# A minibinder for an MqsA family antitoxin

The target is a bacterial type II toxin-antitoxin system antitoxin of the MqsA family.

Target sequence: MHKVQCNYCAGEAFESRQVPYLYEHEGKYLLVPNMPVEVCARCGMEYYDGKTLEETERHFDAIHRHEESPDSMLEVPVKKTAAMA

Starting binder: SIRAVARRARRILKERLPKEFKDVEVVIQRHRVVITLIQRSGGPPMQVFLNFKPGDVDSDNPTIDVLFPKGASRALRRVVNKVV

Computed backbone of the complex, before any changes:
Amino acid sequence: MHKVQCNYCAGEAFESRQVPYLYEHEGKYLLVPNMPVEVCARCGMEYYDGKTLEETERHFDAIHRHEESPDSMLEVPVKKTAAMA
Amino acid sequence: SIRAVARRARRILKERLPKEFKDVEVVIQRHRVVITLIQRSGGPPMQVFLNFKPGDVDSDNPTIDVLFPKGASRALRRVVNKVV
Repeated sequence: MHKVQCNYCAGEAFESRQVPYLYEHEGKYLLVPNMPVEVCARCGMEYYDGKTLEETERHFDAIHRHEESPDSMLEVPVKKTAAMA
Repeated sequence: SIRAVARRARRILKERLPKEFKDVEVVIQRHRVVITLIQRSGGPPMQVFLNFKPGDVDSDNPTIDVLFPKGASRALRRVVNKVV
């Protein structure tokens, strides 16, 4: 599919991929393991489809309002940094 | 049409520009409208693409695929959705 020219590098080769995407809003998260993305093969800039982002937002809101169940839950370890420069 | 969408994008984005941006530019490039948003933070410009199917460039009811860069806020997506 030849639908875009990369604006940063003038590249015309895009690869459709699915990537893990951690959607964040106001300190809450939703992992979307299969997020479709268009990636410029030359410079690596990633572009996301607006309708897919809206769908993700709707699921995010419904899940965090307890109106929809997620497909699964993951435990994510949290470690604060103590390092100072 | 692509020209009508570009005019609408300029009007709406100038009128309702999200706070994190200080300016916007809109150009037509082949079968797409390119929206360039200048960040107040001084970070790199953000670009949003409104991609038209080739046969829809002159259509009254085009199918437009909207592509956002990583990090596009809800506020930006809301305003762009008013254009399409």

All structures and binding effects described here came from computational prediction, not from laboratory measurement.

## The strand edge and the helix

The first mutant, R32Q/V34N/V66T/K70E, was predicted to bind worse than the starting design, and could not be placed reliably on the target. Binder Arg32 and Val34 had made no lasting contact, but Val66 had shared a backbone hydrogen bond with target Gly50, and Lys70 had rested against target Tyr48. Disturbing that edge may have mattered.

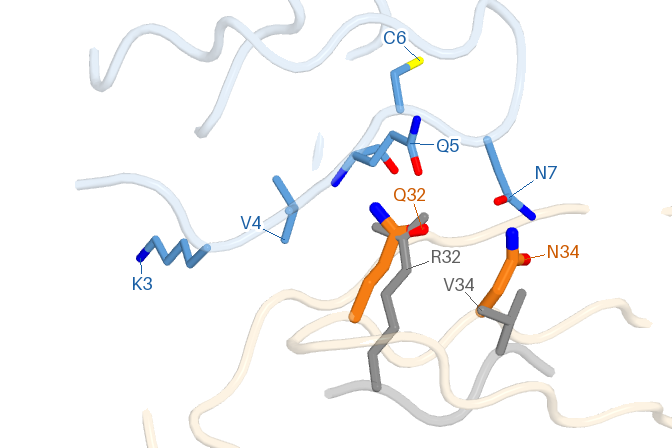
R32Q and V34N overlaid on the earlier pose near target Lys3 to Asn7, with old side chains gray, new ones orange and target residues blue. Each close-up shows one of several predicted models, with close polar atoms joined by dashes; the discussion ignores those that don't recur across predictions.

V66A/R74V was also predicted to diminish binding, leaving the pose uncertain. Binder Arg74 had hydrogen-bonded to target Tyr23, lain against His25 and formed salt bridges with Glu57 and Asp61. Valine has neither the reach nor the charge for this, though Ala66 may have contributed too.

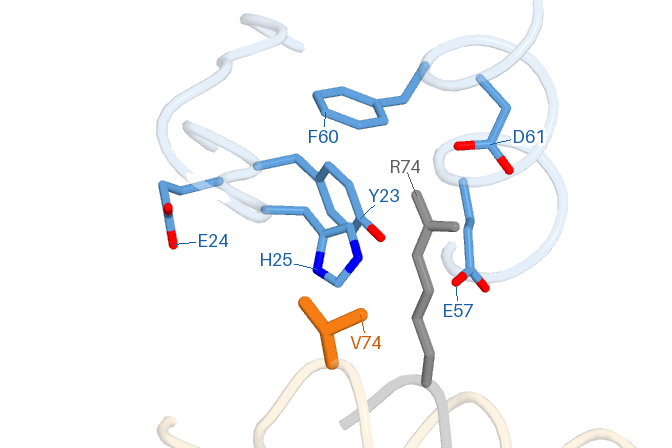
R74V beside target Tyr23, His25, Glu57 and Asp61.

F49M left predicted binding about the same and was not kept. The flexible methionine preserved phenylalanine's contact with target Tyr47 and also reached Asn7, as did binder Val34, without evident benefit.

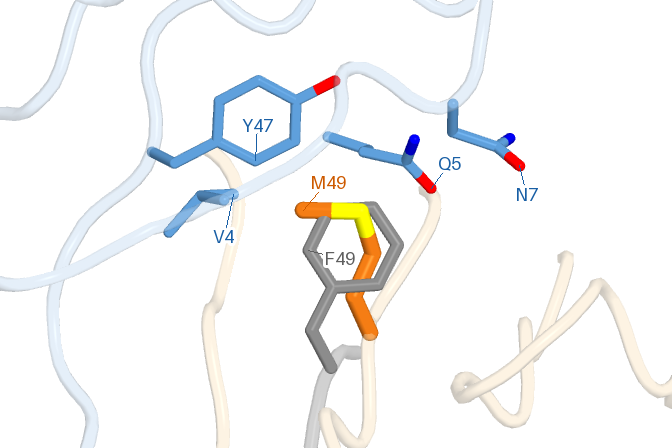
F49M beside target Val4, Asn7 and Tyr47.

With F68M/N81S, the binder was predicted to bind worse and had no dependable pose. Its Phe68 had paired backbone to backbone with target Tyr48 while covering Gly50 and Leu53, and its Asn81 had hydrogen-bonded to target Glu54. A flat ring may suit the surface over a glycine better than methionine does, but both mutations remained suspects.

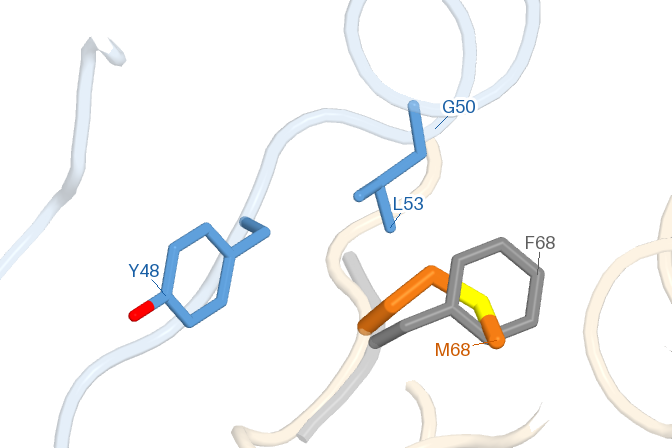
F68M beside target Tyr48, Gly50 and Leu53.

## The target's N-terminal segment and its neighbors

Q29R was predicted to boost binding and became the best design so far. The binder's loop glutamine had only grazed target Asn7, and the arginine found no stable partner, so its own contacts did not explain the gain. In this design, nearby binder Arg32 hydrogen-bonded to target Asn7 and the Gln5 backbone.

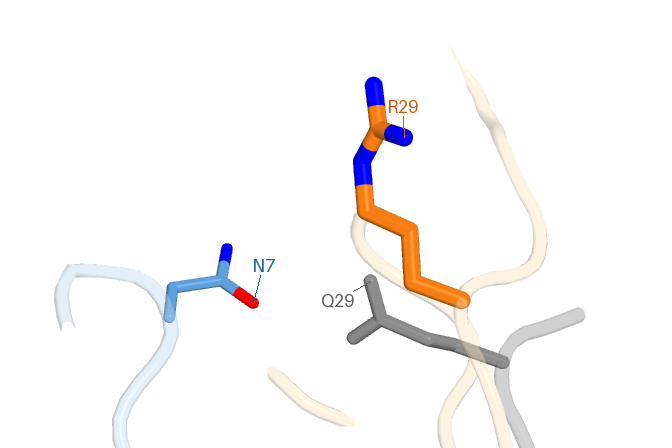
Q29R near target Asn7.

Built on that design, R32N/N51Q/D65E/F68K was predicted to bind far worse, with no reliable placement. Besides shortening binder residue 32, it put a charge where Phe68 had covered target Gly50 and Leu53, plausibly a costly exchange. Binder Asn51 had merely brushed target Val4, and Glu65 retained a negative charge that had sat close to target Asp49.

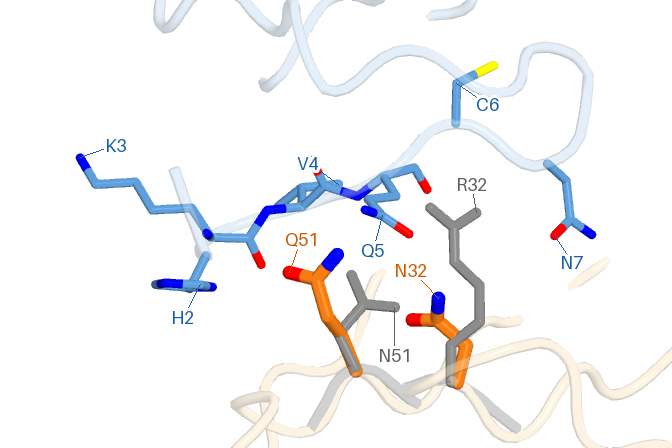
R32N and N51Q overlaid on the earlier pose near target His2 to Asn7.

N51E/L67P/F68L/R77H was likewise predicted to diminish binding sharply, and its pose was unresolved. Binder Leu67 had touched target Val4 and Tyr47, and proline, lacking a backbone NH, tends to disrupt strands. The mutant also gave up the Phe68 ring and Arg77, which had engaged target Tyr23, Leu53 and Glu57, so several explanations were possible.

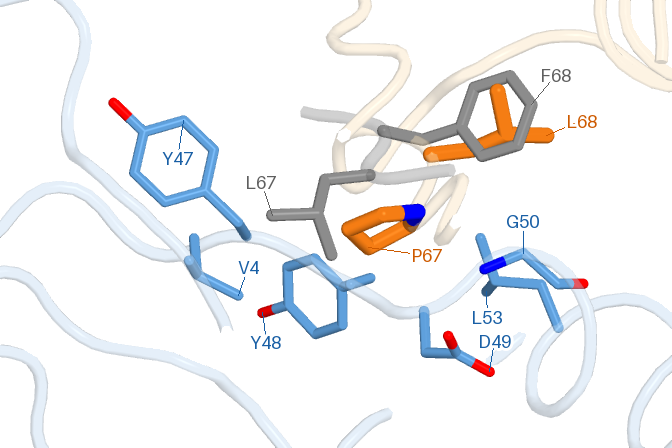
L67P and F68L overlaid on the earlier pose near target Val4, Tyr47 to Gly50 and Leu53.

N81R made no appreciable difference to predicted binding and was set aside. The arginine turned a glancing contact with target Glu54 into a salt bridge, but exposed charge pairs often gain little over contact with water.

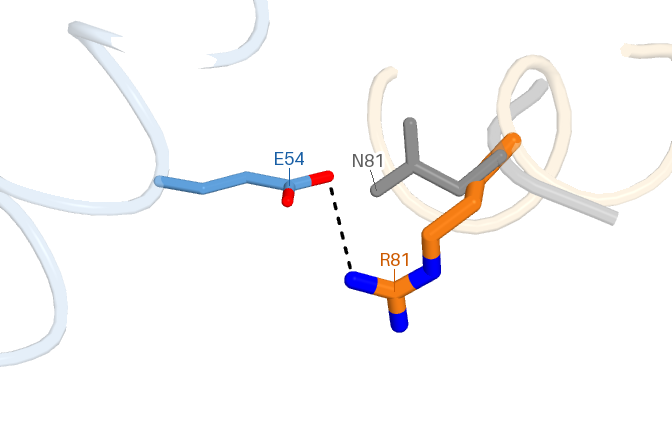
N81R beside target Glu54.

R32N/F49M/N51E/L67Y was predicted to bind better and was carried forward. Binder Met49, Glu51 and Tyr67 all reached target Met1, with Glu51 also meeting Val4 and Tyr67 lying against Tyr47 and Asp49. Binder Asn32 kept the bond to the target's Gln5 backbone, Arg29 hydrogen-bonded to target Gln5 and Asn7, and Arg30 paired with target Glu12. Fuller coverage of the target's N-terminus may explain the gain, although F49M alone had been neutral earlier.

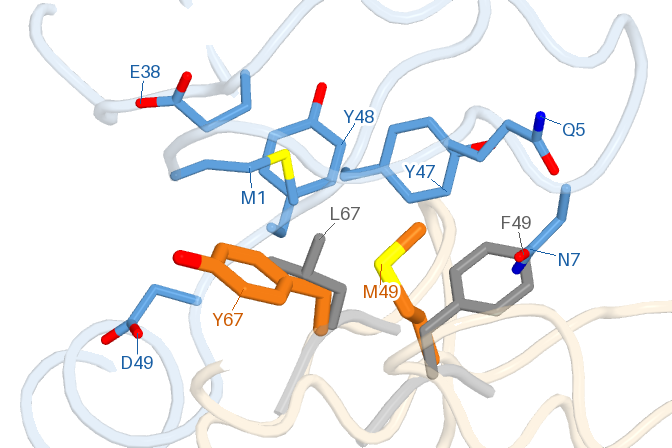
L67Y and F49M among target Met1, Asn7, Tyr47 and Asp49.

## The acidic helix and the Asn7 loop

For H31L/R74N, the prediction was much worse binding than the best design so far, without a trustworthy pose. Binder His31 had scarcely met target Lys3, whereas Arg74 had bridged target Glu57 and Asp61. Losing those charge pairs to a short, neutral asparagine seemed the likelier cause.

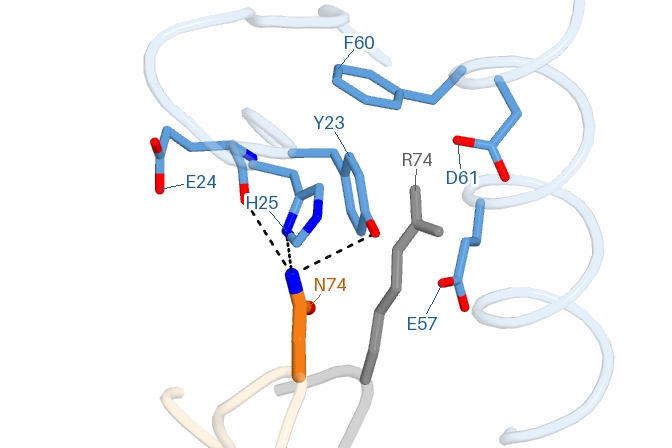
R74N beside target His25, Glu57 and Asp61.

M46Q/Q47S was predicted to boost binding, and both mutations were retained. Binder residue 46 had no lasting contact before or after. Ser47 stayed against target Asn7 and added a hydrogen bond to it, while binder Tyr67 gained contact with target Tyr48. The small hydroxyl may have suited this polar loop, though it was never tested alone.

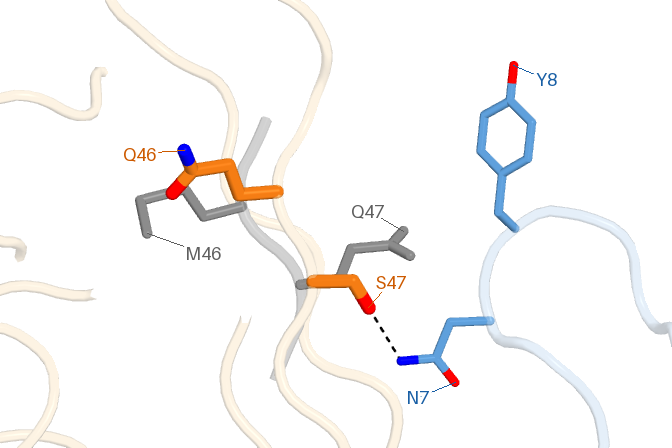
Q47S and M46Q near target Asn7 and Tyr8.

H31N/R77A was predicted to bind worse. Binder residue 31 was clear of the target in both forms, while Ala77 lost arginine's hydrogen bond to target Tyr23, contact with Leu53 and salt bridge with Glu57, the probable source of the decline. Binder Arg74 took over the Tyr23 bond, but Asn81 lost its bond to target Glu54.

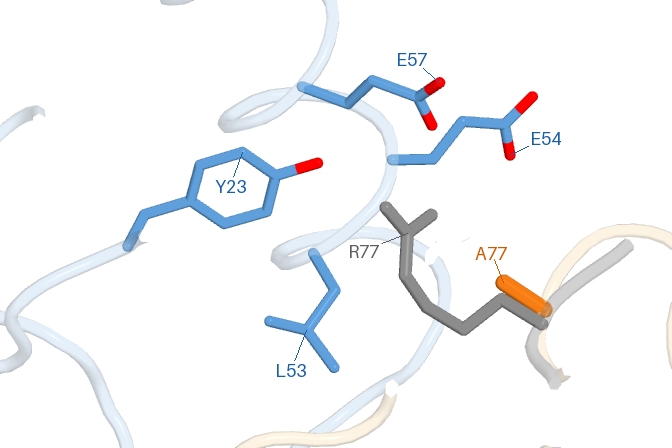
R77A beside target Tyr23, Leu53, Glu54 and Glu57.

The next mutant, R30E/N32D/R74K/R78V, was predicted to diminish binding too. Charge reversal at binder position 30 removed the salt bridge with target Glu12, and Val78 gave up one with target Glu57. Binder Lys74 held target Glu57 but missed His25 and Asp61, suggesting that arginine's broad tip offered more than charge. Binder Asp32 settled against target Val4.

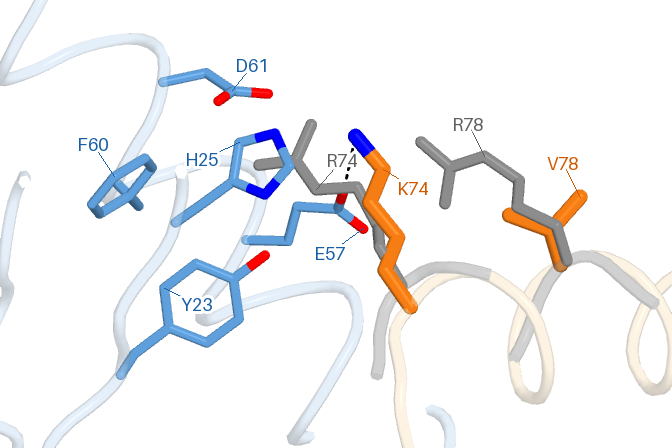
R74K and R78V near target His25, Glu57 and Asp61.

## Both ends of the interface

N32E/S47F/E51Q/R78V was predicted to bind better and became the best design so far. Binder Phe47 traded serine's hydrogen bond for contact with both target Asn7 and Tyr8, and Glu32 leaned on target Val4. Binder Gln51 kept the bond to the target's His2 backbone and now also lay against that residue. Binder Arg29 lost its bonds to the target's Cys6 and Asn7 backbone, while Arg77 drew against target Glu54 and Glu57. Added surface contact may have outweighed the lost bonds, and the Arg78 salt bridge was evidently dispensable here.

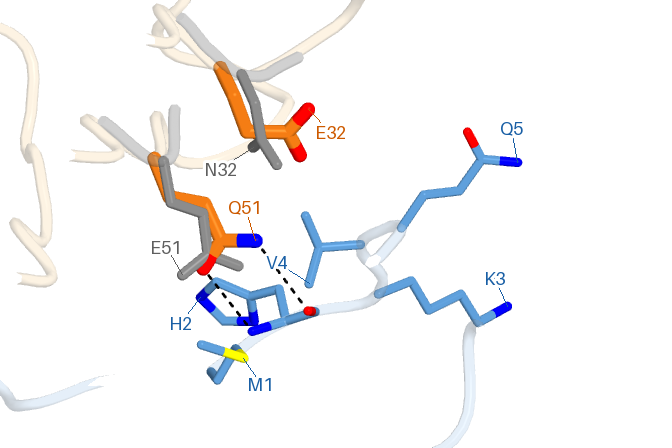
E51Q and N32E beside target Met1 to Gln5.

V34T/V66L/R74E/R77K was predicted to bind far worse, and no convincing pose emerged. Binder Glu74 would face the acidic target residues Glu57 and Asp61, making repulsion a likely factor. Replacing binder Arg77, which had spanned target Leu53, Glu54 and Glu57, or enlarging Val66 beside target Gly50 could have added to the damage.

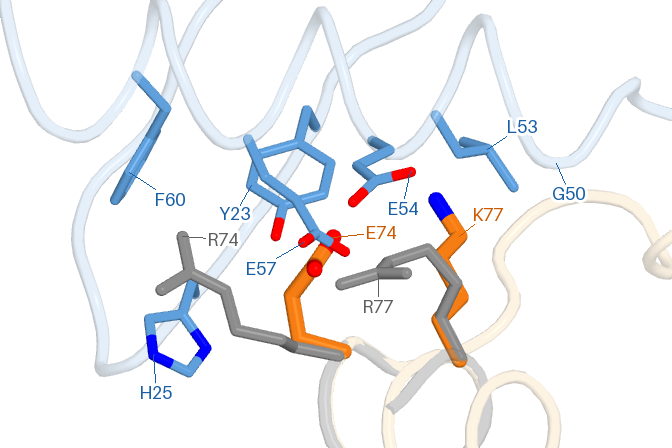
R77K and R74E overlaid on the earlier pose near target Tyr23, His25, Leu53, Glu54 and Glu57.

E32Q/Q46R/F47V/M49I was predicted to diminish binding greatly. Binder Val47 kept target Tyr8 but lost Asn7, Ile49 exchanged target Val4 for Asn7, and Gln32 only skimmed the target. Binder Arg46 found no partner, and Gln51 let go of target His2. Although binder Arg29 and Val34 picked up target Asn7, the shorter, branched side chains may have loosened the hold on the N-terminus.

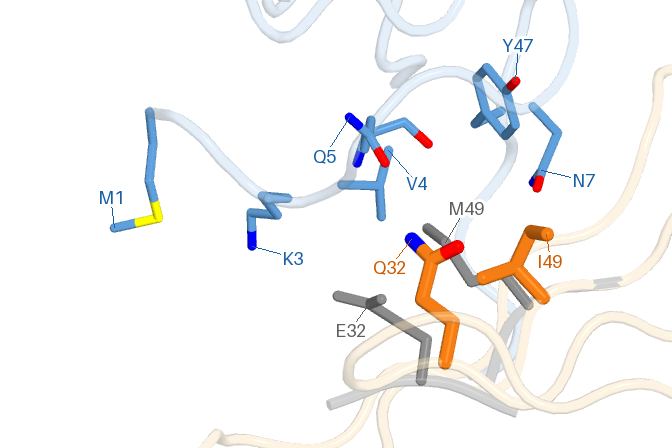
M49I and E32Q near target Val4, Gln5, Asn7 and Tyr47.

## What this target wants from a binder

The best design overall carried Q29R/R32E/M46Q/Q47F/F49M/N51Q/L67Y/R78V. It was predicted to bind far better than the start, with a confidently modelled interface.

Final binder: SIRAVARRARRILKERLPKEFKDVEVVIRRHEVVITLIQRSGGPPQFVMLQFKPGDVDSDNPTIDVYFPKGASRALRVVVNKVV

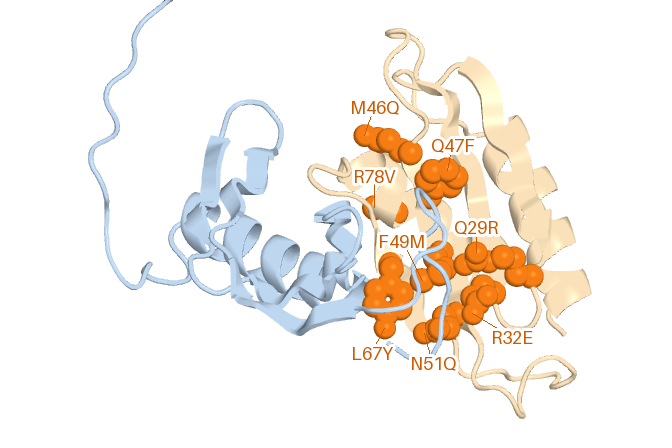
The final complex, with the target pale blue, the binder pale orange and side chains that differ from the start as orange spheres.

The predictions favored a binder strand whose Val66 and Phe68 hydrogen-bonded through the backbone to target Gly50 and Tyr48, with the Phe68 ring over target Leu53. They also favored arginines at binder positions 74 and 77, facing target Tyr23, Leu53, Glu57 and Asp61. Every mutant that altered one of these four positions fared worse, though always alongside other mutations.

The gains came mainly around the target's N-terminal segment. There the predictions favored large aromatic or flexible side chains on the binder: Phe47 against target Asn7 and Tyr8, Met49 against Val4 and Tyr47, and Tyr67 against Met1 and Tyr47. Polar binder residues completed the patch, with Arg29 and Gln51 bonding to the target backbone and Glu32 resting on target Val4. Only Q29R was shown to help on its own.

The predictions argued against proline in the pairing strand, a charge at binder position 68, short or acidic side chains in place of the two helix arginines, and valine with isoleucine at positions 47 and 49. Salt bridges from binder positions 78 and 81 appeared optional.